Mutational analysis of a nanobody designed against a Chryseobacterium protein

The target was a peptidase A2 domain-containing protein from Chryseobacterium.

Target sequence: MKHVVTFLVLLFYIAVSAQKAPTILPFSLENNSIYVHCKVNETDSIKFLFDTGADGSVININSKKKVPLQIGGKSQNRGSNGTNTVDYSNHNTIQFGDIQKKEIQFTLIPYESAHFDGVFGTDLMKGKTIEINYHKKEIRFMKKATSLLIWQDMRK

Starting nanobody, numbered sequentially along the chain: QVQLVESGGGSVQAGGSLRLSCAASGKTSSIIVMGWFRQAPGKEREGVAALDTGNGDTYYADSVKGRFTVSLDNAKNTVYLQMNSLKPEDTALYYCAAYVKIPIGPGSYTIKRYWGQGTQVTVSA

Here is the predicted structure of the unmutated complex.
């Protein structure tokens, strides 16, 4: 038998063993809020409020010096005092853990006296199942929840 | 959203058997895994057994395989832990847990874990 058959078996074995583990993102818990660190457009890591109740992700405009953003337009934003016009930035890349998402739109909002640089919304969680482990202070991003993955977490 | 009530703990001699029950109430249709943890004095809480509520797959810690059996009665929303051939090292506070899948957007979910109050199992030499 030729070496080609042996080589193909080895390549298949390597491909199977390279299946992706869940992404684990450490967090800090401050005043009952979850904060994570992300990189935006090749920046140093910046601090995000993790918010499963936010439909869209935000960059604190007061952190503009940390994050190279282009203003791409204006939009209406609803608040307690009615509708406000806010700037958007388009075509952004965000990285958190080993996940990279491209073509992200950030709403630009001034958070006065905030110690965070943005809000991590559900737009960044699309297609993922999220486990928040308050004991380990880790967020696990999974393509889908399986009972095996839950059992593995129970054993730690 | 989900409440868990354990029962069936107690004291037995080594080699004996106990059956723990955990009744789930509330929004039980969202539960995807039910299982059991235990915590011995001075030790960390550890997973003992788990059951996939959809397909019935079961999982066991190596220390309890062949002795413990987890099962589910869907009609009663109750998970059981049958513990046979009990050993003194099985002495612990046993907790039921339920894992609930909660939608947070299109194709996106979070997993929340709910705990029971715990039930004591004591195995005398």
């Amino acid at each position: 038998m030729k070496h080609v058959v042996t080589f193909l078996v080895l390549l298949f074995y390597i491909a199977v063993s390279a299946q992706k583990a869940p992404t684990i993102l450490p967090f800090s818990l401050e005043n009952n809020s979850i904060y994570v660190h992300c990189k935006v457009n090749e920046t140093d890591s910046i601090k995000f409020l993790f918010d499963t109740g936010a439909d869209g992700s935000v960059i604190n405009i007061n952190s503009k010096k940390k994050v190279p953003l282009q203003i791409g337009g204006k939009s209406q934003n609803r608040g307690s005092n009615g509708t406000n016009t806010v700037d958007y930035s388009n075509h952004n890349t965000i990285q958190f853990g080993d996940i990279q998402k491209k073509e992200i739109q950030f709403t630009l909002i001034p958070y006065e006296s905030a110690h965070f640089d943005g809000v991590f919304g559900t737009d960044l969680m699309k297609g993922k199942t999220i486990e928040i482990n308050y004991h380990k202070k880790e967020i696990r991003f999974m393509k889908k929840a399986t009972s095996l993955l839950i059992w593995q977490d129970m054993r730690k | 959203q989900v409440q868990l009530v354990e029962s069936g703990g107690g004291s037995v001699q080594a080699g004996g058997s106990l059956r723990l029950s955990c009744a789930a109430s509330g929004k039980t249709s969202s539960i995807i895994v039910m299982g059991w943890f235990r915590q011995a004095p001075g030790k960390e809480r550890e997973g003992v057994a788990a059951l996939d509520t959809g397909n019935g797959d079961t999982y066991y810690a190596d220390s309890v395989k062949g002795r413990f059996t987890v099962s589910l009665d869907n009609a009663k929303n109750t998970v059981y832990l049958q513990m046979n051939s009990l050993k003194p090292e099985d002495t612990a506070l046993y907790y039921c847990a339920a894992y609930v899948k909660i939608p947070i957007g299109p194709g996106s979910y979070t997993i929340k874990r709910y705990w029971g109050q715990g039930t004591q199992v004591t195995v005398s030499a």

All effects on binding were estimated from computed structures, and none was tested by experiment.

1. The first round introduced Ser108→Gly into the nanobody's CDR3 and was predicted to improve binding. The serine had hydrogen-bonded to the backbone of target Met125 and Gly127, whereas glycine made no persistent contact. The nanobody also shifted, and its Tyr109 lost backbone hydrogen bonds to target Lys128 and Ile130 and packing against Thr129. These losses did not explain the gain, although glycine's flexibility may have relieved strain in the loop. The variant became the running best.

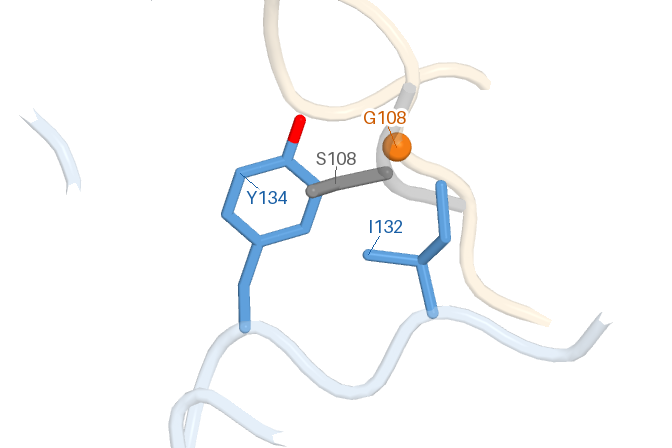
Ser108→Gly near target Ile132 and Tyr134, with the earlier binder superposed on the new pose, the old side chain in gray, the new residue in orange and target residues in blue. Each close-up shows one of several predicted models, with close polar atoms joined by dashes; only those that persist from model to model count as bonds in the text.

2. At the same position, Gly108→Arg left predicted affinity essentially unchanged. The binding orientation moved again, but arginine, like glycine, found no lasting partner on the target, which suggested room for a long, charged side chain but little use for one. The running best retained glycine.

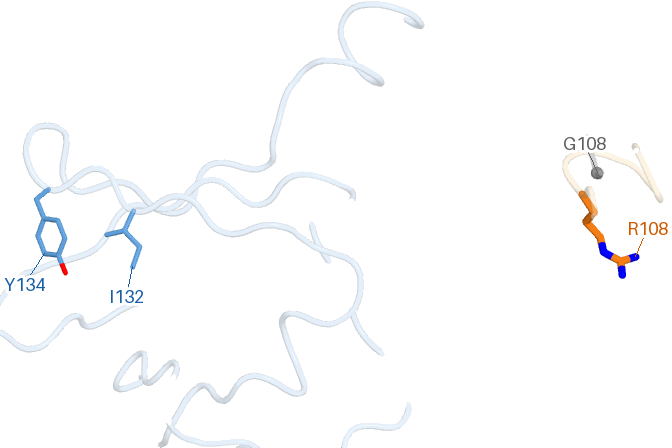
Gly108→Arg, shown with target Ile132 and Tyr134.

3. With Gly35→Val in CDR1, the nanobody was far less likely to bind, by the model. Gly35 had only grazed target Met154, and the valine variant could not be placed reliably on the target. A branched side chain may have crowded the space beside that methionine or disturbed the nanobody's own packing. The mutation was dropped.

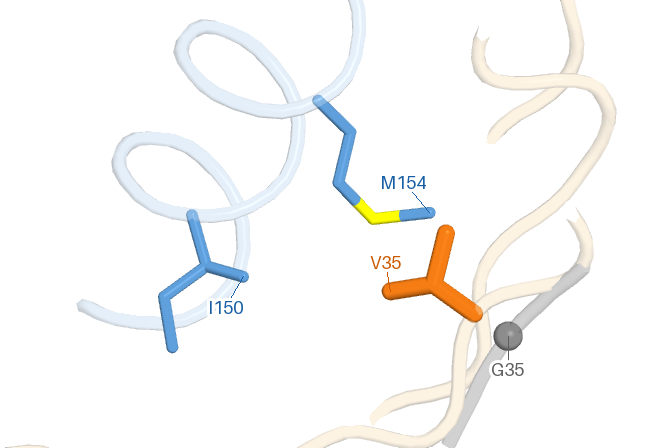
Gly35→Val, with the variant superposed on the earlier design's pose beside target Ile150 and Met154.

4. The paired CDR3 mutations Tyr109→Trp and Thr110→Ile were predicted to be advantageous. In the running best, Tyr109 had merely brushed target Thr146, and Thr110 had lacked a stable contact. In the repositioned complex, Trp109 formed backbone hydrogen bonds with target Lys128 and Ile130 and lay against Thr129, while Ile110 met the hydrophobic side chains of target Ile130 and Ile132. Binder Ile104 and Ile111 gained packing against target Met125 and Thr129, respectively, and binder Gly107 gained a backbone hydrogen bond with target Gly127. Renewed pairing with the target strand plausibly explained the benefit, though neither mutation could be credited alone. Both were carried forward.

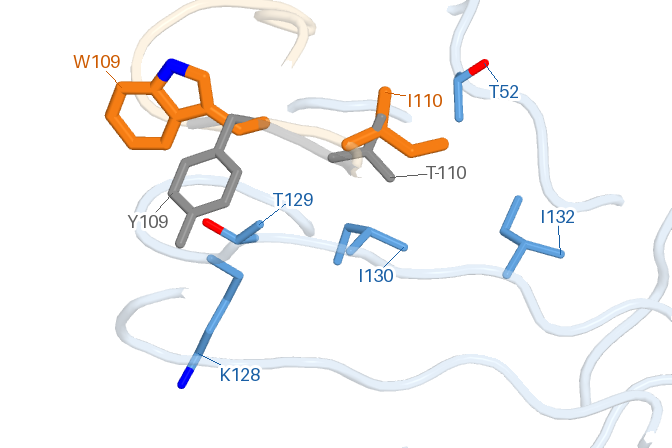
Tyr109→Trp and Thr110→Ile with target Thr52, Lys128, Thr129, Ile130 and Ile132, the earlier binder superposed on the new pose.

5. Predicted affinity was higher after Tyr99→Trp in CDR3. Both aromatic residues rested against Ile150 and Met154 in a helical part of the target, so the partners were unchanged. The larger indole ring may have covered this hydrophobic surface more fully. Trp99 joined the running best.

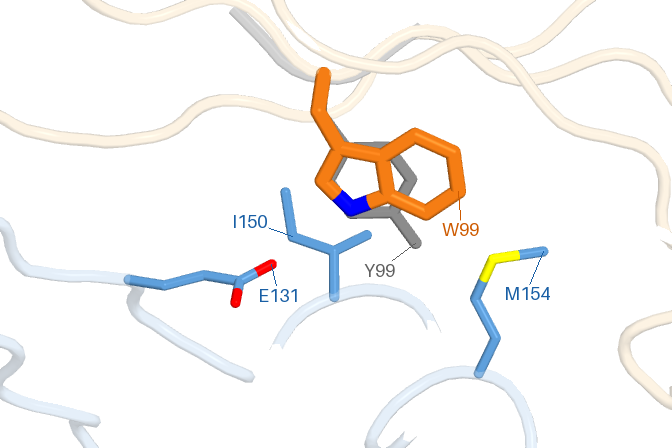
Tyr99→Trp beside target Glu131, Ile150 and Met154.

6. Lys101→Leu and Pro106→Ser, made together in CDR3, were expected to help. Position 101 stayed peripheral, with lysine skimming target Thr129 and leucine skimming Thr129 and Ala145. Pro106 had made only glancing contact with target Lys126, whereas Ser106 packed against and hydrogen-bonded to Thr122, a suitable partner for a small polar residue. Binder Ile110 exchanged target Ile130 and Ile132 for Thr52, binder Ile104 lost target Ile130, and binder Ile111 gained target Ile150. The new hydrogen bond and the rearrangement may both have contributed, but the mutations were not tested separately. Both were retained.

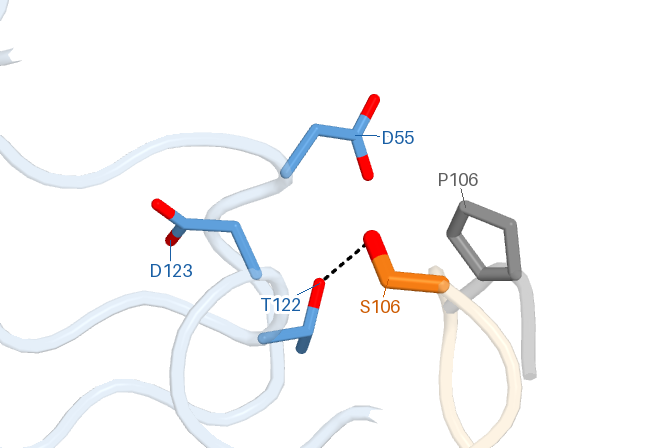
Pro106→Ser with target Asp55, Thr122 and Asp123.

7. Combining Tyr59→Ala in CDR2 with Ile104→Thr in CDR3 was predicted to be severely damaging. Tyr59 had spanned target Ser147, Leu148 and Trp151, hydrogen-bonding to Ser147 and the Leu148 backbone; alanine reached only Trp151. Residue 104 moved from target Met125 to Thr122. Binder Ile32 and Ile111 also lost contact with target Ile150, and binder Asp52 lost its hydrogen bond to Ser147. A new salt bridge between binder Arg113 and target Asp153 evidently did not compensate. Removal of the aromatic ring was a likely cause, although Thr104 may have shared responsibility. Neither mutation was kept.

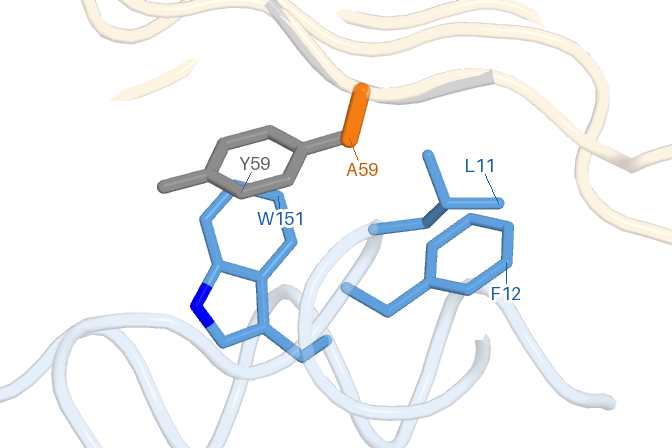
Tyr59→Ala with target Leu11, Phe12 and Trp151, the earlier binder superposed on the new pose.

8. Gly105→Ser in CDR3 was predicted to be tolerated, with no clear benefit. Glycine had scarcely reached target Thr122, while serine hydrogen-bonded to both Thr122 and Asp55. These bonds may only have repaid the cost of displacing water or restricting the loop. The running best was unchanged.

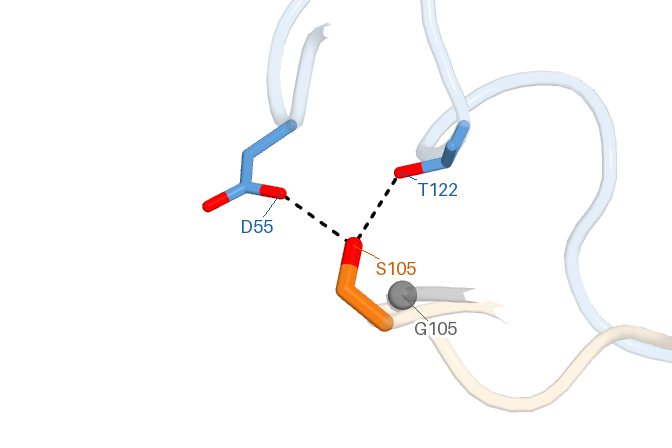
Gly105→Ser beside target Asp55 and Thr122.

9. After Ile104→Leu in CDR3, the nanobody was about as likely to bind, by the model. Leucine leaned on target Thr122 in place of Met125, and binder Ser106 gained a hydrogen bond to the backbone of target Asp55 and contact with Asp123. The two similarly sized hydrophobic residues apparently supported comparable arrangements. Ile104 remained.

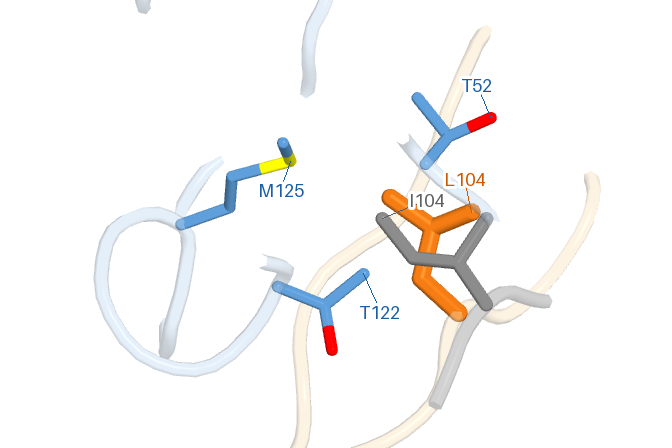
Ile104→Leu among target Thr52, Thr122 and Met125.

10. Ala50→Trp in CDR2, together with Leu101→Trp in CDR3, was predicted to impair binding greatly. Ala50 had fitted against target Trp151 and Met154, while Leu101 had lightly touched Thr129 and Ala145. No dependable model of the variant complex emerged. Crowding at the close-fitting position 50 was a reasonable inference, but an effect of Trp101 could not be excluded. The pair was discarded.

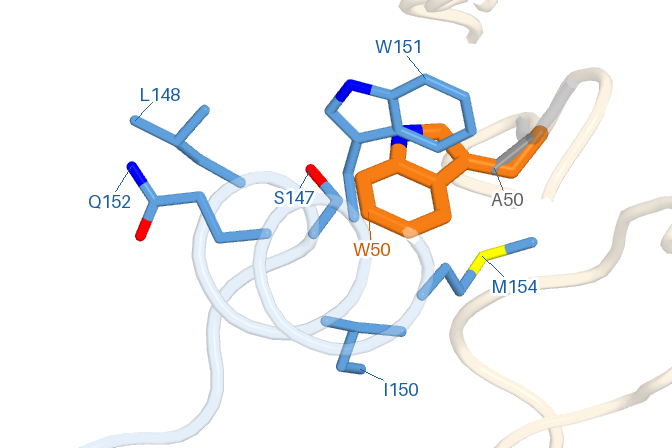
Ala50→Trp, with the variant superposed on the earlier design's pose near target Ser147, Leu148, Ile150, Trp151, Gln152 and Met154.

11. The CDR3 reversion Ile110→Thr gave much lower predicted affinity. Isoleucine had packed against target Thr52, whereas the smaller, more polar threonine made only marginal contact with Thr52 and Ile130. This single mutation isolated the value of Ile110 in the running best and suggested that nonpolar bulk mattered there. Isoleucine was kept.

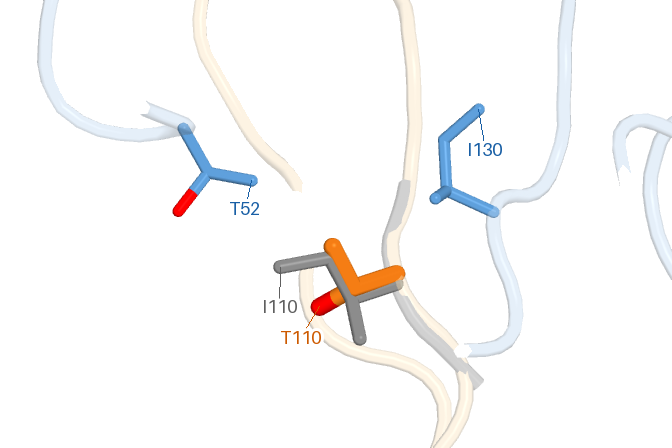
Ile110→Thr with target Thr52 and Ile130.

12. Tyr59→Phe in CDR2 and Gly107→Ser in CDR3 were together predicted to be neutral. Phenylalanine lost the tyrosine's hydrogen bonds but preserved its packing across target Ser147, Leu148 and Trp151. Ser107 kept the backbone pairing with target Gly127 and added a hydrogen bond to that backbone, while binder Ser106 lost its hold on target Thr122. The ring at position 59 thus seemed more important than the hydroxyl, though compensation by Ser107 was possible. Neither mutation was adopted.

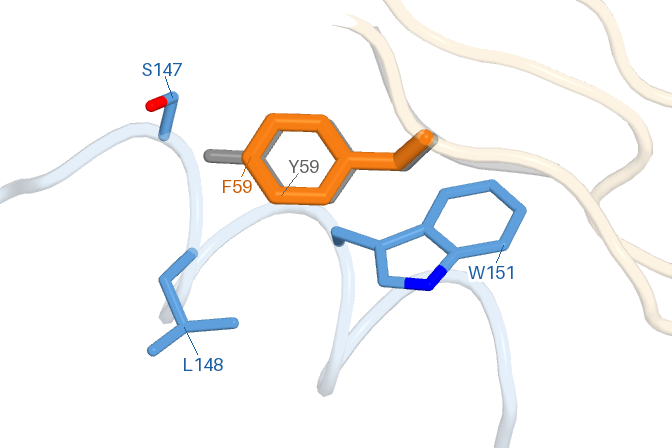
Tyr59→Phe beside target Ser147, Leu148 and Trp151.

13. Tyr59→Leu in CDR2 with Ile110→Leu in CDR3 was expected to hurt substantially. Leu59 retained contact with target Trp151 but lost the packing and hydrogen bonds at Ser147 and Leu148. Leu110 settled against target Ile130 and Ile132 instead of Thr52. The result was consistent with a need for a broad aromatic face at position 59, although altered branching at 110 might also have been costly. The running best stood.

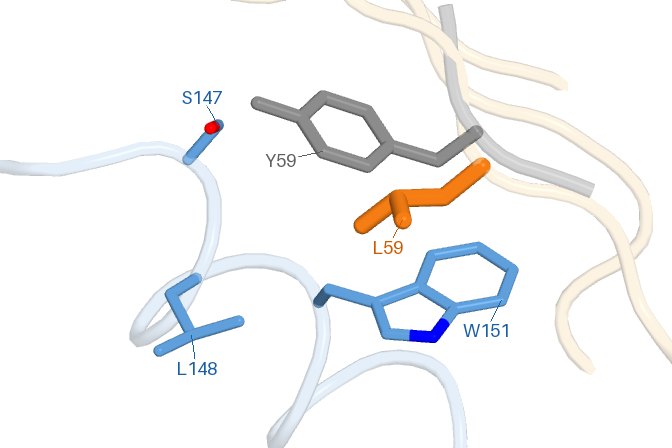
Tyr59→Leu with target Ser147, Leu148 and Trp151.

14. Predicted affinity was about the same following Ile32→Thr in CDR1. Isoleucine had lain against target Ile150, and threonine made no consistent contact. That interaction appeared dispensable, perhaps because binder Val33, Trp99 and Ile111 also covered Ile150. The mutation was not carried forward.

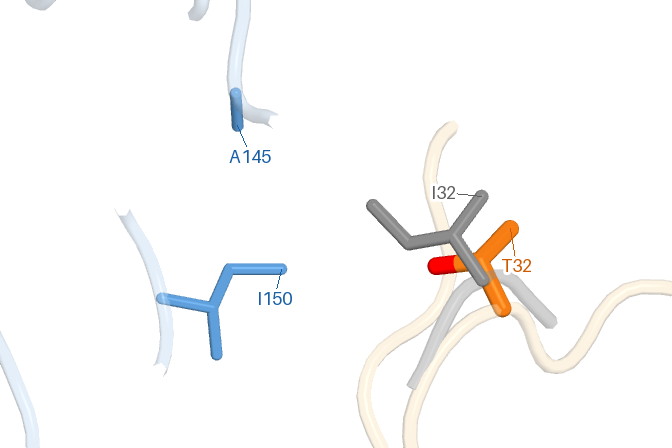
Ile32→Thr near target Ala145 and Ile150.

15. Asp52→Asn in CDR2 and Gly105→Pro in CDR3 were jointly predicted to impair binding. Asparagine preserved the aspartate's hydrogen bond and packing with target Ser147, while proline lost glycine's faint contact with target Thr122. These small differences did not explain the decline; a stiffer loop or the loss of charge may have been responsible. Both mutations were set aside.

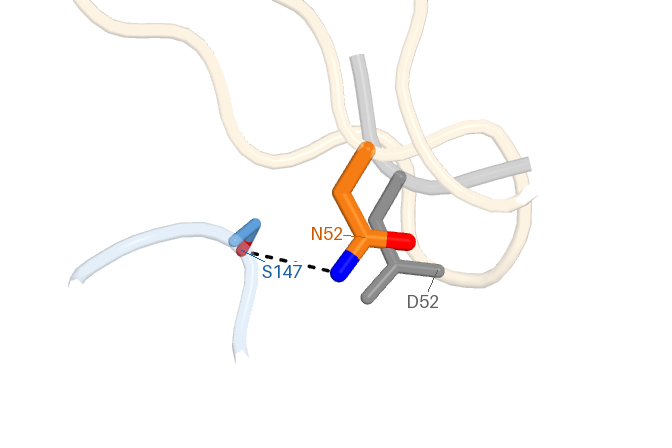
Asp52→Asn beside target Ser147.

The best design overall emerged from round 6 and carried Tyr99→Trp, Lys101→Leu, Pro106→Ser, Ser108→Gly, Tyr109→Trp and Thr110→Ile. Its interface was modelled with confidence, and it was predicted to be far more likely to bind than the starting nanobody.

Final sequence: QVQLVESGGGSVQAGGSLRLSCAASGKTSSIIVMGWFRQAPGKEREGVAALDTGNGDTYYADSVKGRFTVSLDNAKNTVYLQMNSLKPEDTALYYCAAWVLIPIGSGGWIIKRYWGQGTQVTVSA

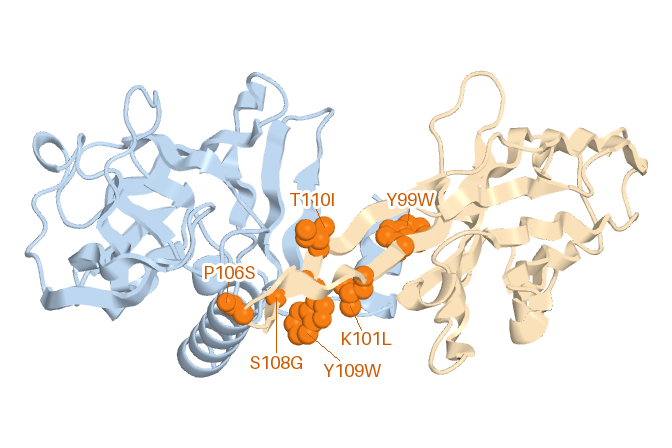
The whole final complex, with the target in pale blue, the binder in pale orange and side chains that differ from the start as orange spheres.

Taken together, the predictions favored a binder that engaged two neighboring surfaces. The largely hydrophobic helical face from target Ser147 to Met154 was covered by binder Val33, Phe37, Ala50, Tyr59 and Trp99, with hydrogen bonds from Asp52, Tyr59 and the Gly47 backbone. Here the models preferred an aromatic ring at binder position 59, tryptophan over tyrosine at 99, and small residues at 35 and probably 50. Along target Gly127 to Glu131, they favored backbone pairing through binder Gly107, Trp109 and Ile111, supported by the hydrophobic Ile110 against target Thr52. Binder positions 32, 104, 105 and 108 each tolerated a substitution, and extra hydrogen bonds did not by themselves raise predicted affinity. The predictions argued most directly against valine at 35 and threonine at 110. With less certainty, because the mutations came in pairs, they also disfavored a nonaromatic residue at 59, tryptophans at 50 and 101, and Asn52 combined with Pro105.